Mutating an antibody Fv against a chemosensory protein

The target is a chemosensory protein, and its sequence is: MQTRYALVLCCVVAACVAQTQRPPVSDSALEDALQDKRFIQRQLKCALGEAPCDPIGKRLKTLAPLVLRGACPQCTPQETKQIQRTLSYVQRNFPQQWAKIVRQYAG

The binder is an antibody Fv, which starts as: VH: QVQLVQSGAEVKKPGASVKVSCKASGYNFLSSAIEWVRQAPRQGLEWMGEIITASGLTRLNQKFKDRVTMTRDTSTSTVYMELSSLRSEDTAVYYCARDDFDDDEEYWGQGTLVTVSS VL: DIVMTQTPLSLSVTPGQPASISCRSSQSLVAADGVSDLYWYLHKPGQPPQLLIYEASKRASGVPDRFSGSGSGTDFTLKISRVEAEDVGVYYCMQARYSPDTFGGGTKVEIK

The site is mostly helical. Lys37, Arg38, Arg42 and Lys45 form a positively charged stretch around Phe39, with Asp36 alongside, and a second patch runs from Tyr89 to Gln97. Binder residues are always marked heavy or light, and all others belong to the target. Numbering is sequential along each chain, not by an antibody scheme.

Nothing here is measured: structures and binding effects alike are a model's predictions. Each step mutates the working design, the best variant so far.

Step 1. Problem: Does the variant with heavy Leu57His and light Ala32Trp gain or lose affinity? Solution: It loses a great deal of predicted affinity, so the start remains the working design. Originally, heavy Leu57 rests against Tyr89 and light Ala32 against Phe39. One replacement is more polar and the other much larger, but the variant cannot be placed reliably, leaving the cause open.

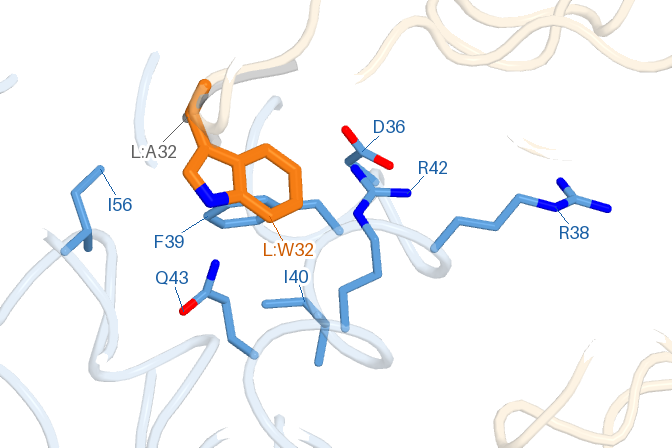
Light Ala32Trp is overlaid on the earlier pose near Phe39 and Ile56, with the old side chain gray, the new one orange and target residues blue. These views use one predicted model apiece and draw its polar contacts as dashes; some don't hold up in repeat predictions, and the text doesn't count them.

Step 2. Problem: Do light Ala31Asn, light Asp33Arg and light Glu55Asp make the binder stick better? Solution: No, predicted binding is far worse, and all three are dropped. Light Asp33 and light Glu55 both form salt bridges with Arg42, which light Ala31 only grazes. The variant has no dependable pose, though putting a positive charge beside Arg42 and shortening another of its partners could plausibly undo that pairing.

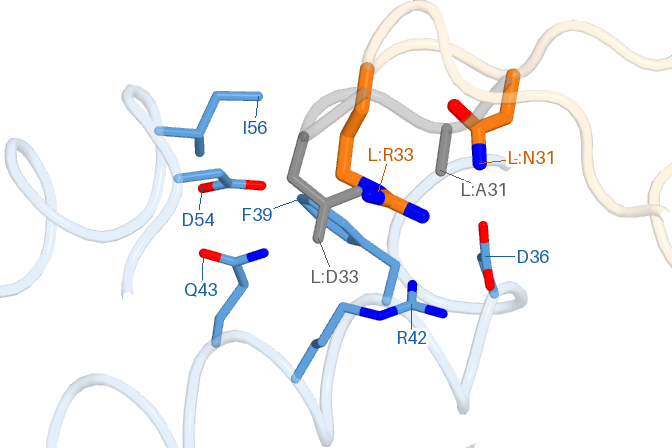
Light Asp33Arg and light Ala31Asn are shown with Asp36, Phe39, Arg42 and Asp54.

Step 3. Problem: A quick check on heavy Leu30Phe with light Asp37Tyr: gain, loss or wash? Solution: A large predicted loss, so neither stays. Heavy Leu30 hardly reaches Pro95, while light Asp37 pairs with Arg42 despite lying near the like-charged Asp36. Losing that salt bridge may cost more than easing the repulsion saves, but there is no trustworthy structure to confirm it.

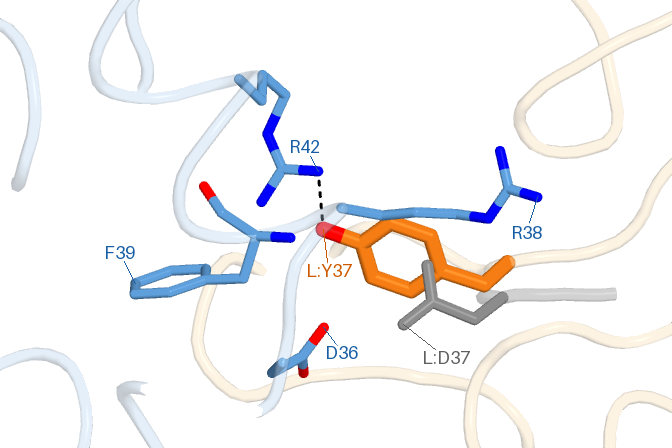
Light Asp37Tyr is shown with Asp36, Arg38, Phe39 and Arg42.

Step 4. Problem: Does heavy Ile52Met with light Val30Leu outperform the working design? Solution: No, predicted binding is on par, and the working design stands. Heavy Ile52 touches Asn93, and the longer methionine also reaches Lys37 and Phe94. Light position 30 makes no lasting contact either way. The extra reach brings no evident benefit in this pairing.

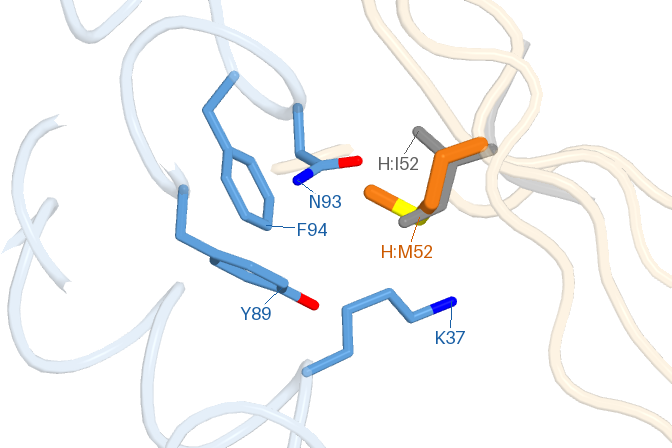
Heavy Ile52Met is shown with Lys37, Tyr89, Asn93 and Phe94.

Step 5. Problem: Is affinity gained or lost with light Ala31Ile and light Glu55Asp? Solution: Predicted affinity falls sharply, and both are discarded. Light Ala31 sits at the fringe of Asp36, Phe39 and Arg42, where a branched isoleucine might crowd the loop. The shorter acid at light position 55 might also meet Arg42 less comfortably. With the variant's placement uncertain, both ideas remain guesses.

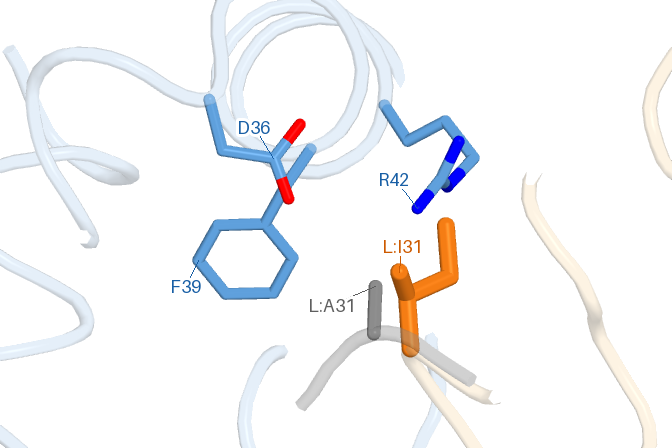
Light Ala31Ile is overlaid on the earlier pose beside Asp36, Phe39 and Arg42.

Step 6. Problem: Do heavy Ile52Phe and light Ala32Leu tighten the binder's hold? Solution: Yes, predicted binding improves, and both join the working design. Heavy Phe52 adds Lys37 and Phe94 to the existing Asn93 contact, while light Leu32 keeps Phe39 and reaches Ile56. Elsewhere, heavy Glu35 gains a salt bridge to Lys37, and heavy Leu57 leaves Tyr89. Burying more nonpolar surface probably helps. Methionine reaches the same residues in step 4, so the difference may lie in the aromatic ring, the leucine or both.

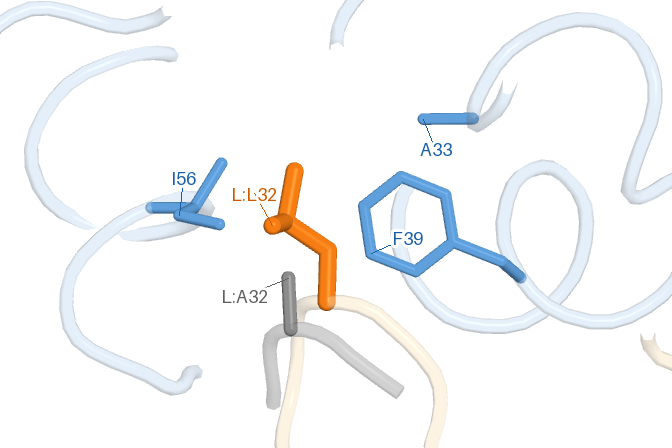
Light Ala32Leu is shown with Ala33, Phe39 and Ile56.

Step 7. Problem: Heavy Phe101Ile with light Ala31Trp: gain, loss or wash? Solution: A steep predicted loss, and neither is kept. In the working design, heavy Phe101 lies against Gln41, Leu44, Lys45 and Gln97, and light Ala31 against Phe39. Isoleucine may cover less than the ring does, and tryptophan may not fit, but the model settles on no clear arrangement.

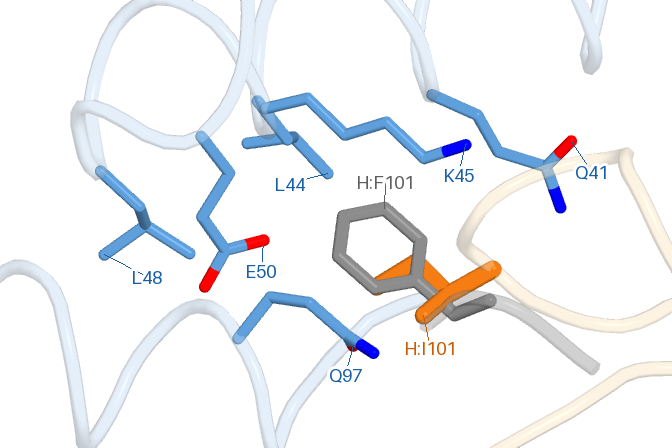
Heavy Phe101Ile is overlaid on the earlier pose among Gln41, Leu44, Lys45 and Gln97.

Step 8. Problem: Is it fair to say that heavy Glu35Asp, light Leu32Ile and light Arg97Trp beat the working design? Solution: No, they are predicted to do far worse and are set aside. Heavy Glu35 bridges to Lys37 and Arg38, light Arg97 bridges to Asp32, and light Leu32 touches Phe39 and Ile56. Shortening the acid, removing the positive charge and moving the leucine's branch could each hurt, and no reliable pose separates them.

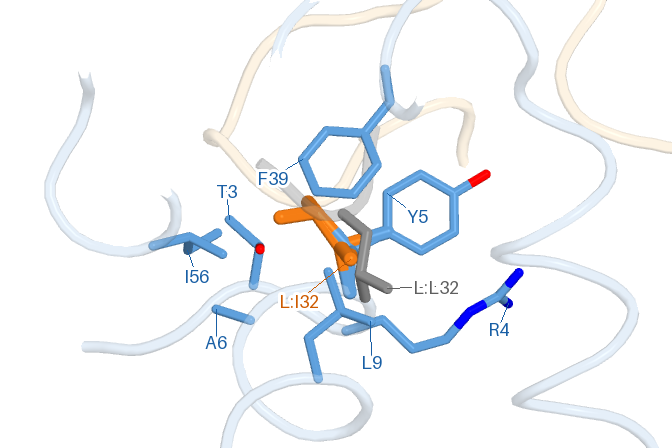
Light Leu32Ile is shown with Tyr5, Ala6, Phe39 and Ile56.

Step 9. Problem: Do heavy Ser55His and heavy Arg59Leu raise or lower affinity? Solution: They lower predicted affinity greatly, so the working design is unchanged. Histidine still leans on Arg92 but lacks the serine's hydrogen bond to Asn93. Leucine cannot replace the arginine's bond to the Gln35 backbone and finds no steady partner. Heavy Phe52 also slips from Lys37 and Phe94, suggesting that these polar contacts help seat the loop.

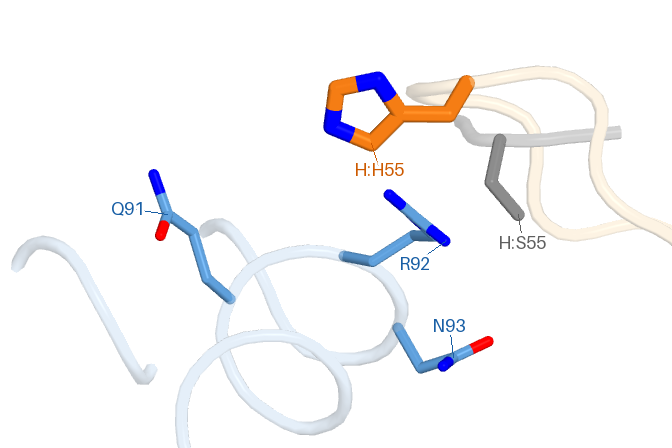
Heavy Ser55His is shown with Gln91, Arg92 and Asn93.

Step 10. Problem: Does the binder stick better with heavy Ser55Thr, light Glu55Asp and light Arg97Lys? Solution: No, modelled binding is much worse, and none carries forward. Threonine loses the Asn93 hydrogen bond despite retaining a hydroxyl, and lysine loses the Asp32 salt bridge despite retaining the charge. Light Asp55 still pairs with Arg42. Side-chain geometry seems to matter even within a chemical class.

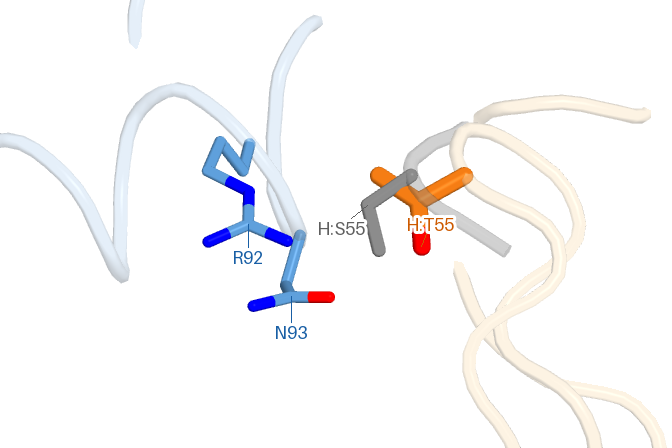
Heavy Ser55Thr is shown with Arg92 and Asn93.

Step 11. Problem: Gain, loss or wash for heavy Phe101Glu with light Glu55Gln? Solution: A predicted loss, so both are dropped. The new glutamate only skims Lys45 and Gln97, giving up the ring's broad contact, and neutral glutamine cannot form a salt bridge with Arg42. Heavy Asp102 picks up a bridge to Lys45, apparently too little to compensate.

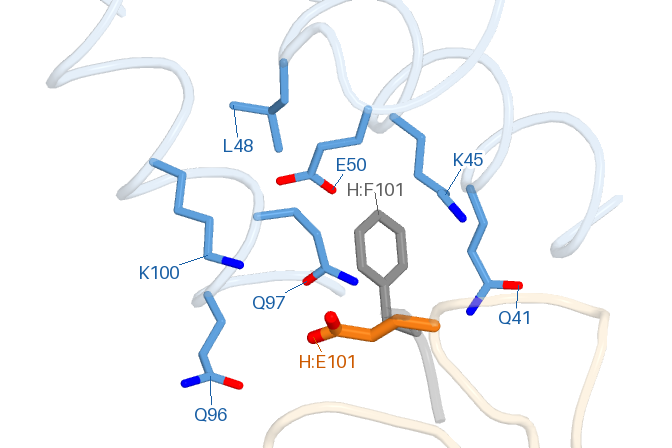
Heavy Phe101Glu is shown with Gln41, Lys45, Gln97 and Lys100.

Step 12. Problem: Does heavy Ser31Asn with light Tyr39Glu outperform the working design? Solution: Yes, it is predicted to bind better and becomes the working design. Where heavy Ser31 simply touches Gln96, the asparagine's amide hydrogen bonds to that residue's side chain and backbone, and to Gln97. Light Glu39 turns the tyrosine's contact with Arg38 into a salt bridge. Either mutation could drive the gain, which comes even as heavy Phe101 shifts from Leu44 and Lys45 toward Phe94.

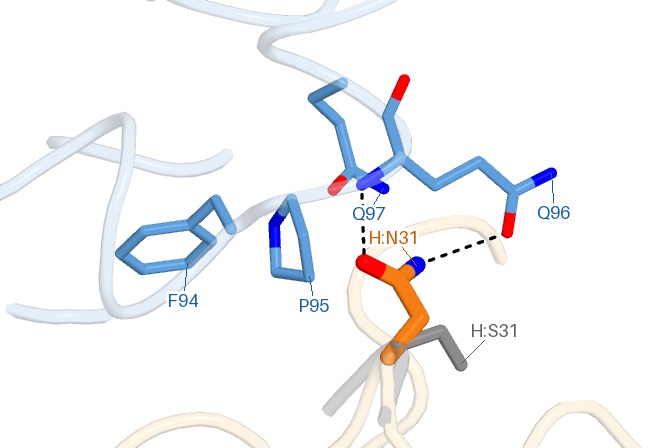
Heavy Ser31Asn is shown with Phe94, Pro95, Gln96 and Gln97.

Step 13. Problem: Does affinity rise or fall with light Leu32Trp and light Arg97Asn? Solution: Predicted affinity falls, and neither is retained. Light Leu32 now touches Tyr5, Ala6 and Phe39, and tryptophan extends this to Leu9 and Ala33. Asparagine, however, forfeits the arginine's salt bridges to Asp32 and Asp36. The lost charge pairing may outweigh the added packing, or the large ring may itself be a burden.

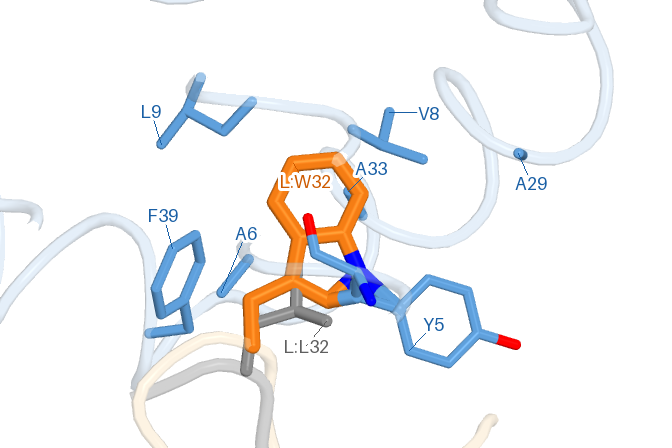
Light Leu32Trp is shown with Tyr5, Ala6, Leu9, Ala33 and Phe39.

Step 14. Problem: Do light Ala31Ser, light Ser99Leu and light Asp101Tyr make the binder stick better? Solution: Yes, computed binding improves, and all three enter the working design. Light Ser31 hydrogen bonds to Asp36 and Arg42, which alanine merely brushes. Light Leu99 comes just within reach of Gln35, and light Tyr101 stays marginal near Arg38, while heavy Asp99 gains a salt bridge to that arginine. The small hydroxyl offers the simplest explanation, though it is not tested alone.

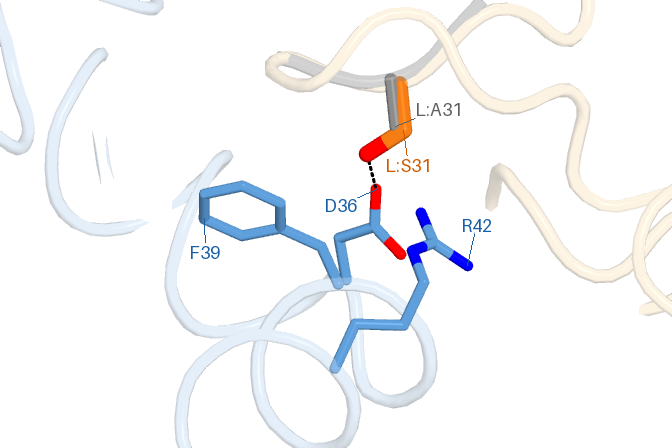
Light Ala31Ser is shown with Asp36, Phe39 and Arg42.

Step 15. Problem: A quick check on heavy Leu30Phe, heavy Arg59Trp and light Leu32Gly: gain, loss or wash? Solution: A predicted loss, leaving the working design as it is. Glycine gives up the leucine's packing against Tyr5, Ala33 and Phe39. Tryptophan removes a positive charge near Lys37 but trades the Gln35 backbone bond for simple contact, and heavy position 30 remains peripheral. Heavy Asn31 also loses its bonds to Gln96, so the cost may be spread widely.

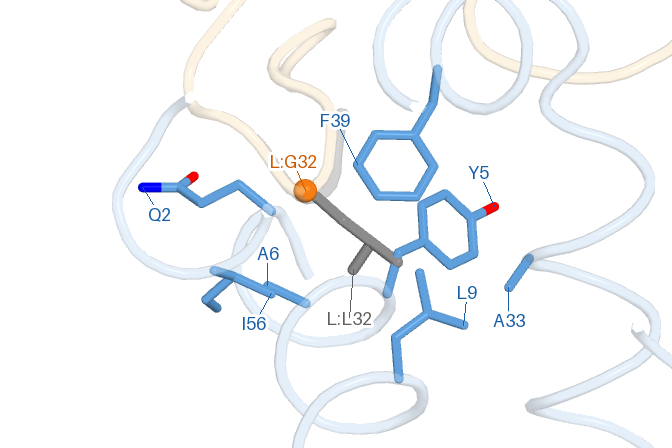
Light Leu32Gly is shown with Tyr5, Ala6, Ala33 and Phe39.

Step 16. Problem: Is heavy Asp103Gly with light Leu32Phe ahead of the working design? Solution: No, predicted binding is about level, and neither is adopted. Heavy Asp103 only skirts the basic stretch, so glycine probably sacrifices little. Phenylalanine keeps the leucine's contacts with Ala33 and Phe39 and exchanges Tyr5 for Asp32, which looks like an even trade.

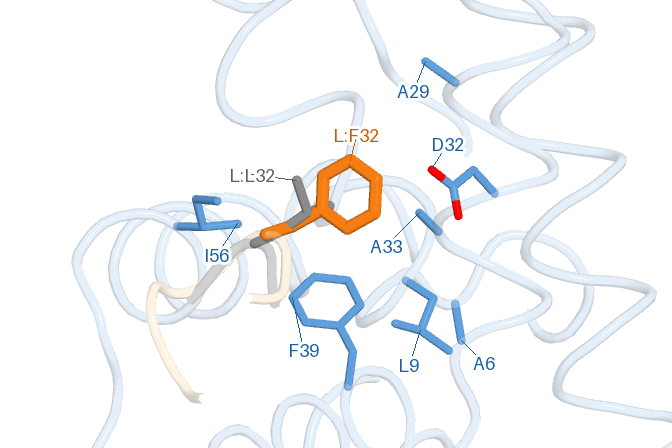
Light Leu32Phe is shown with Asp32, Ala33 and Phe39.

Step 17. Problem: Does the variant with heavy Glu50Tyr and light Ala96Tyr gain or lose affinity? Solution: Neither, by the prediction, so the working design stays. Heavy Tyr50 lies against Lys37 in place of a salt bridge, and light Tyr96 touches Arg38 as alanine does. Heavy Asp99 loses its bridge to Arg38, but new packing, including heavy Ala33 on Lys37 and heavy Leu57 on Tyr89, may balance the losses.

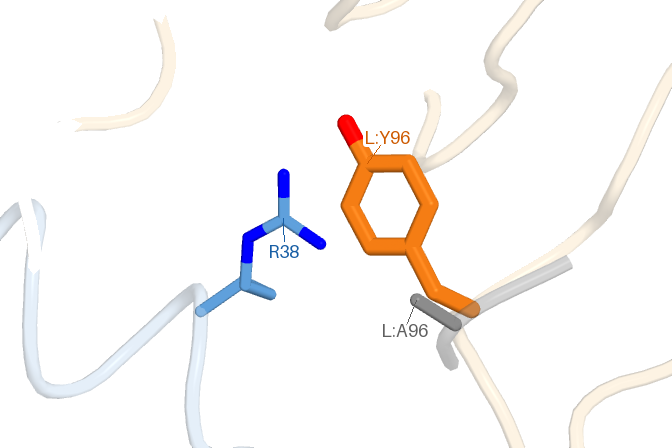
Light Ala96Tyr is shown with Arg38.

The best design overall comes from step 14 and is predicted to bind far better than the start. It carries heavy Ser31Asn, heavy Ile52Phe, light Ala31Ser, light Ala32Leu, light Tyr39Glu, light Ser99Leu and light Asp101Tyr.

Its sequence is: VH: QVQLVQSGAEVKKPGASVKVSCKASGYNFLNSAIEWVRQAPRQGLEWMGEIFTASGLTRLNQKFKDRVTMTRDTSTSTVYMELSSLRSEDTAVYYCARDDFDDDEEYWGQGTLVTVSS VL: DIVMTQTPLSLSVTPGQPASISCRSSQSLVSLDGVSDLEWYLHKPGQPPQLLIYEASKRASGVPDRFSGSGSGTDFTLKISRVEAEDVGVYYCMQARYLPYTFGGGTKVEIK

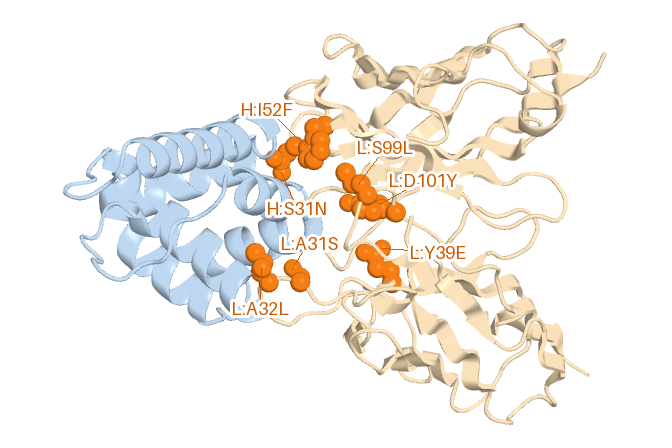
The whole final complex is shown with the target pale blue, the binder pale orange and side chains that differ from the start as orange spheres.

The predictions favor a binder that meets this target's basic stretch with acids: heavy Glu35 and heavy Asp99 at Lys37, heavy Asp99 and light Glu39 at Arg38, and light Asp33, light Asp37 and light Glu55 at Arg42. In the other direction, light Arg97 pairs with Asp36. They also favor compact hydrogen-bonding side chains, namely light Ser31, heavy Asn31 and heavy Ser55, with heavy Arg59 reaching the Gln35 backbone. Packing comes from phenylalanines at heavy positions 52 and 101, and from leucine, or perhaps phenylalanine, at light position 32.

Because every mutation comes with others, the cautions are inferences. The predictions argue against bulk at light position 31, glycine or tryptophan at light position 32, altering the acids around Arg42, and replacing heavy Ser55, heavy Arg59, heavy Phe101 or light Arg97. Not every salt bridge appears essential, since heavy Glu50 can give way to tyrosine in one pairing, but keeping a charge or a hydroxyl is no guarantee of keeping its contact.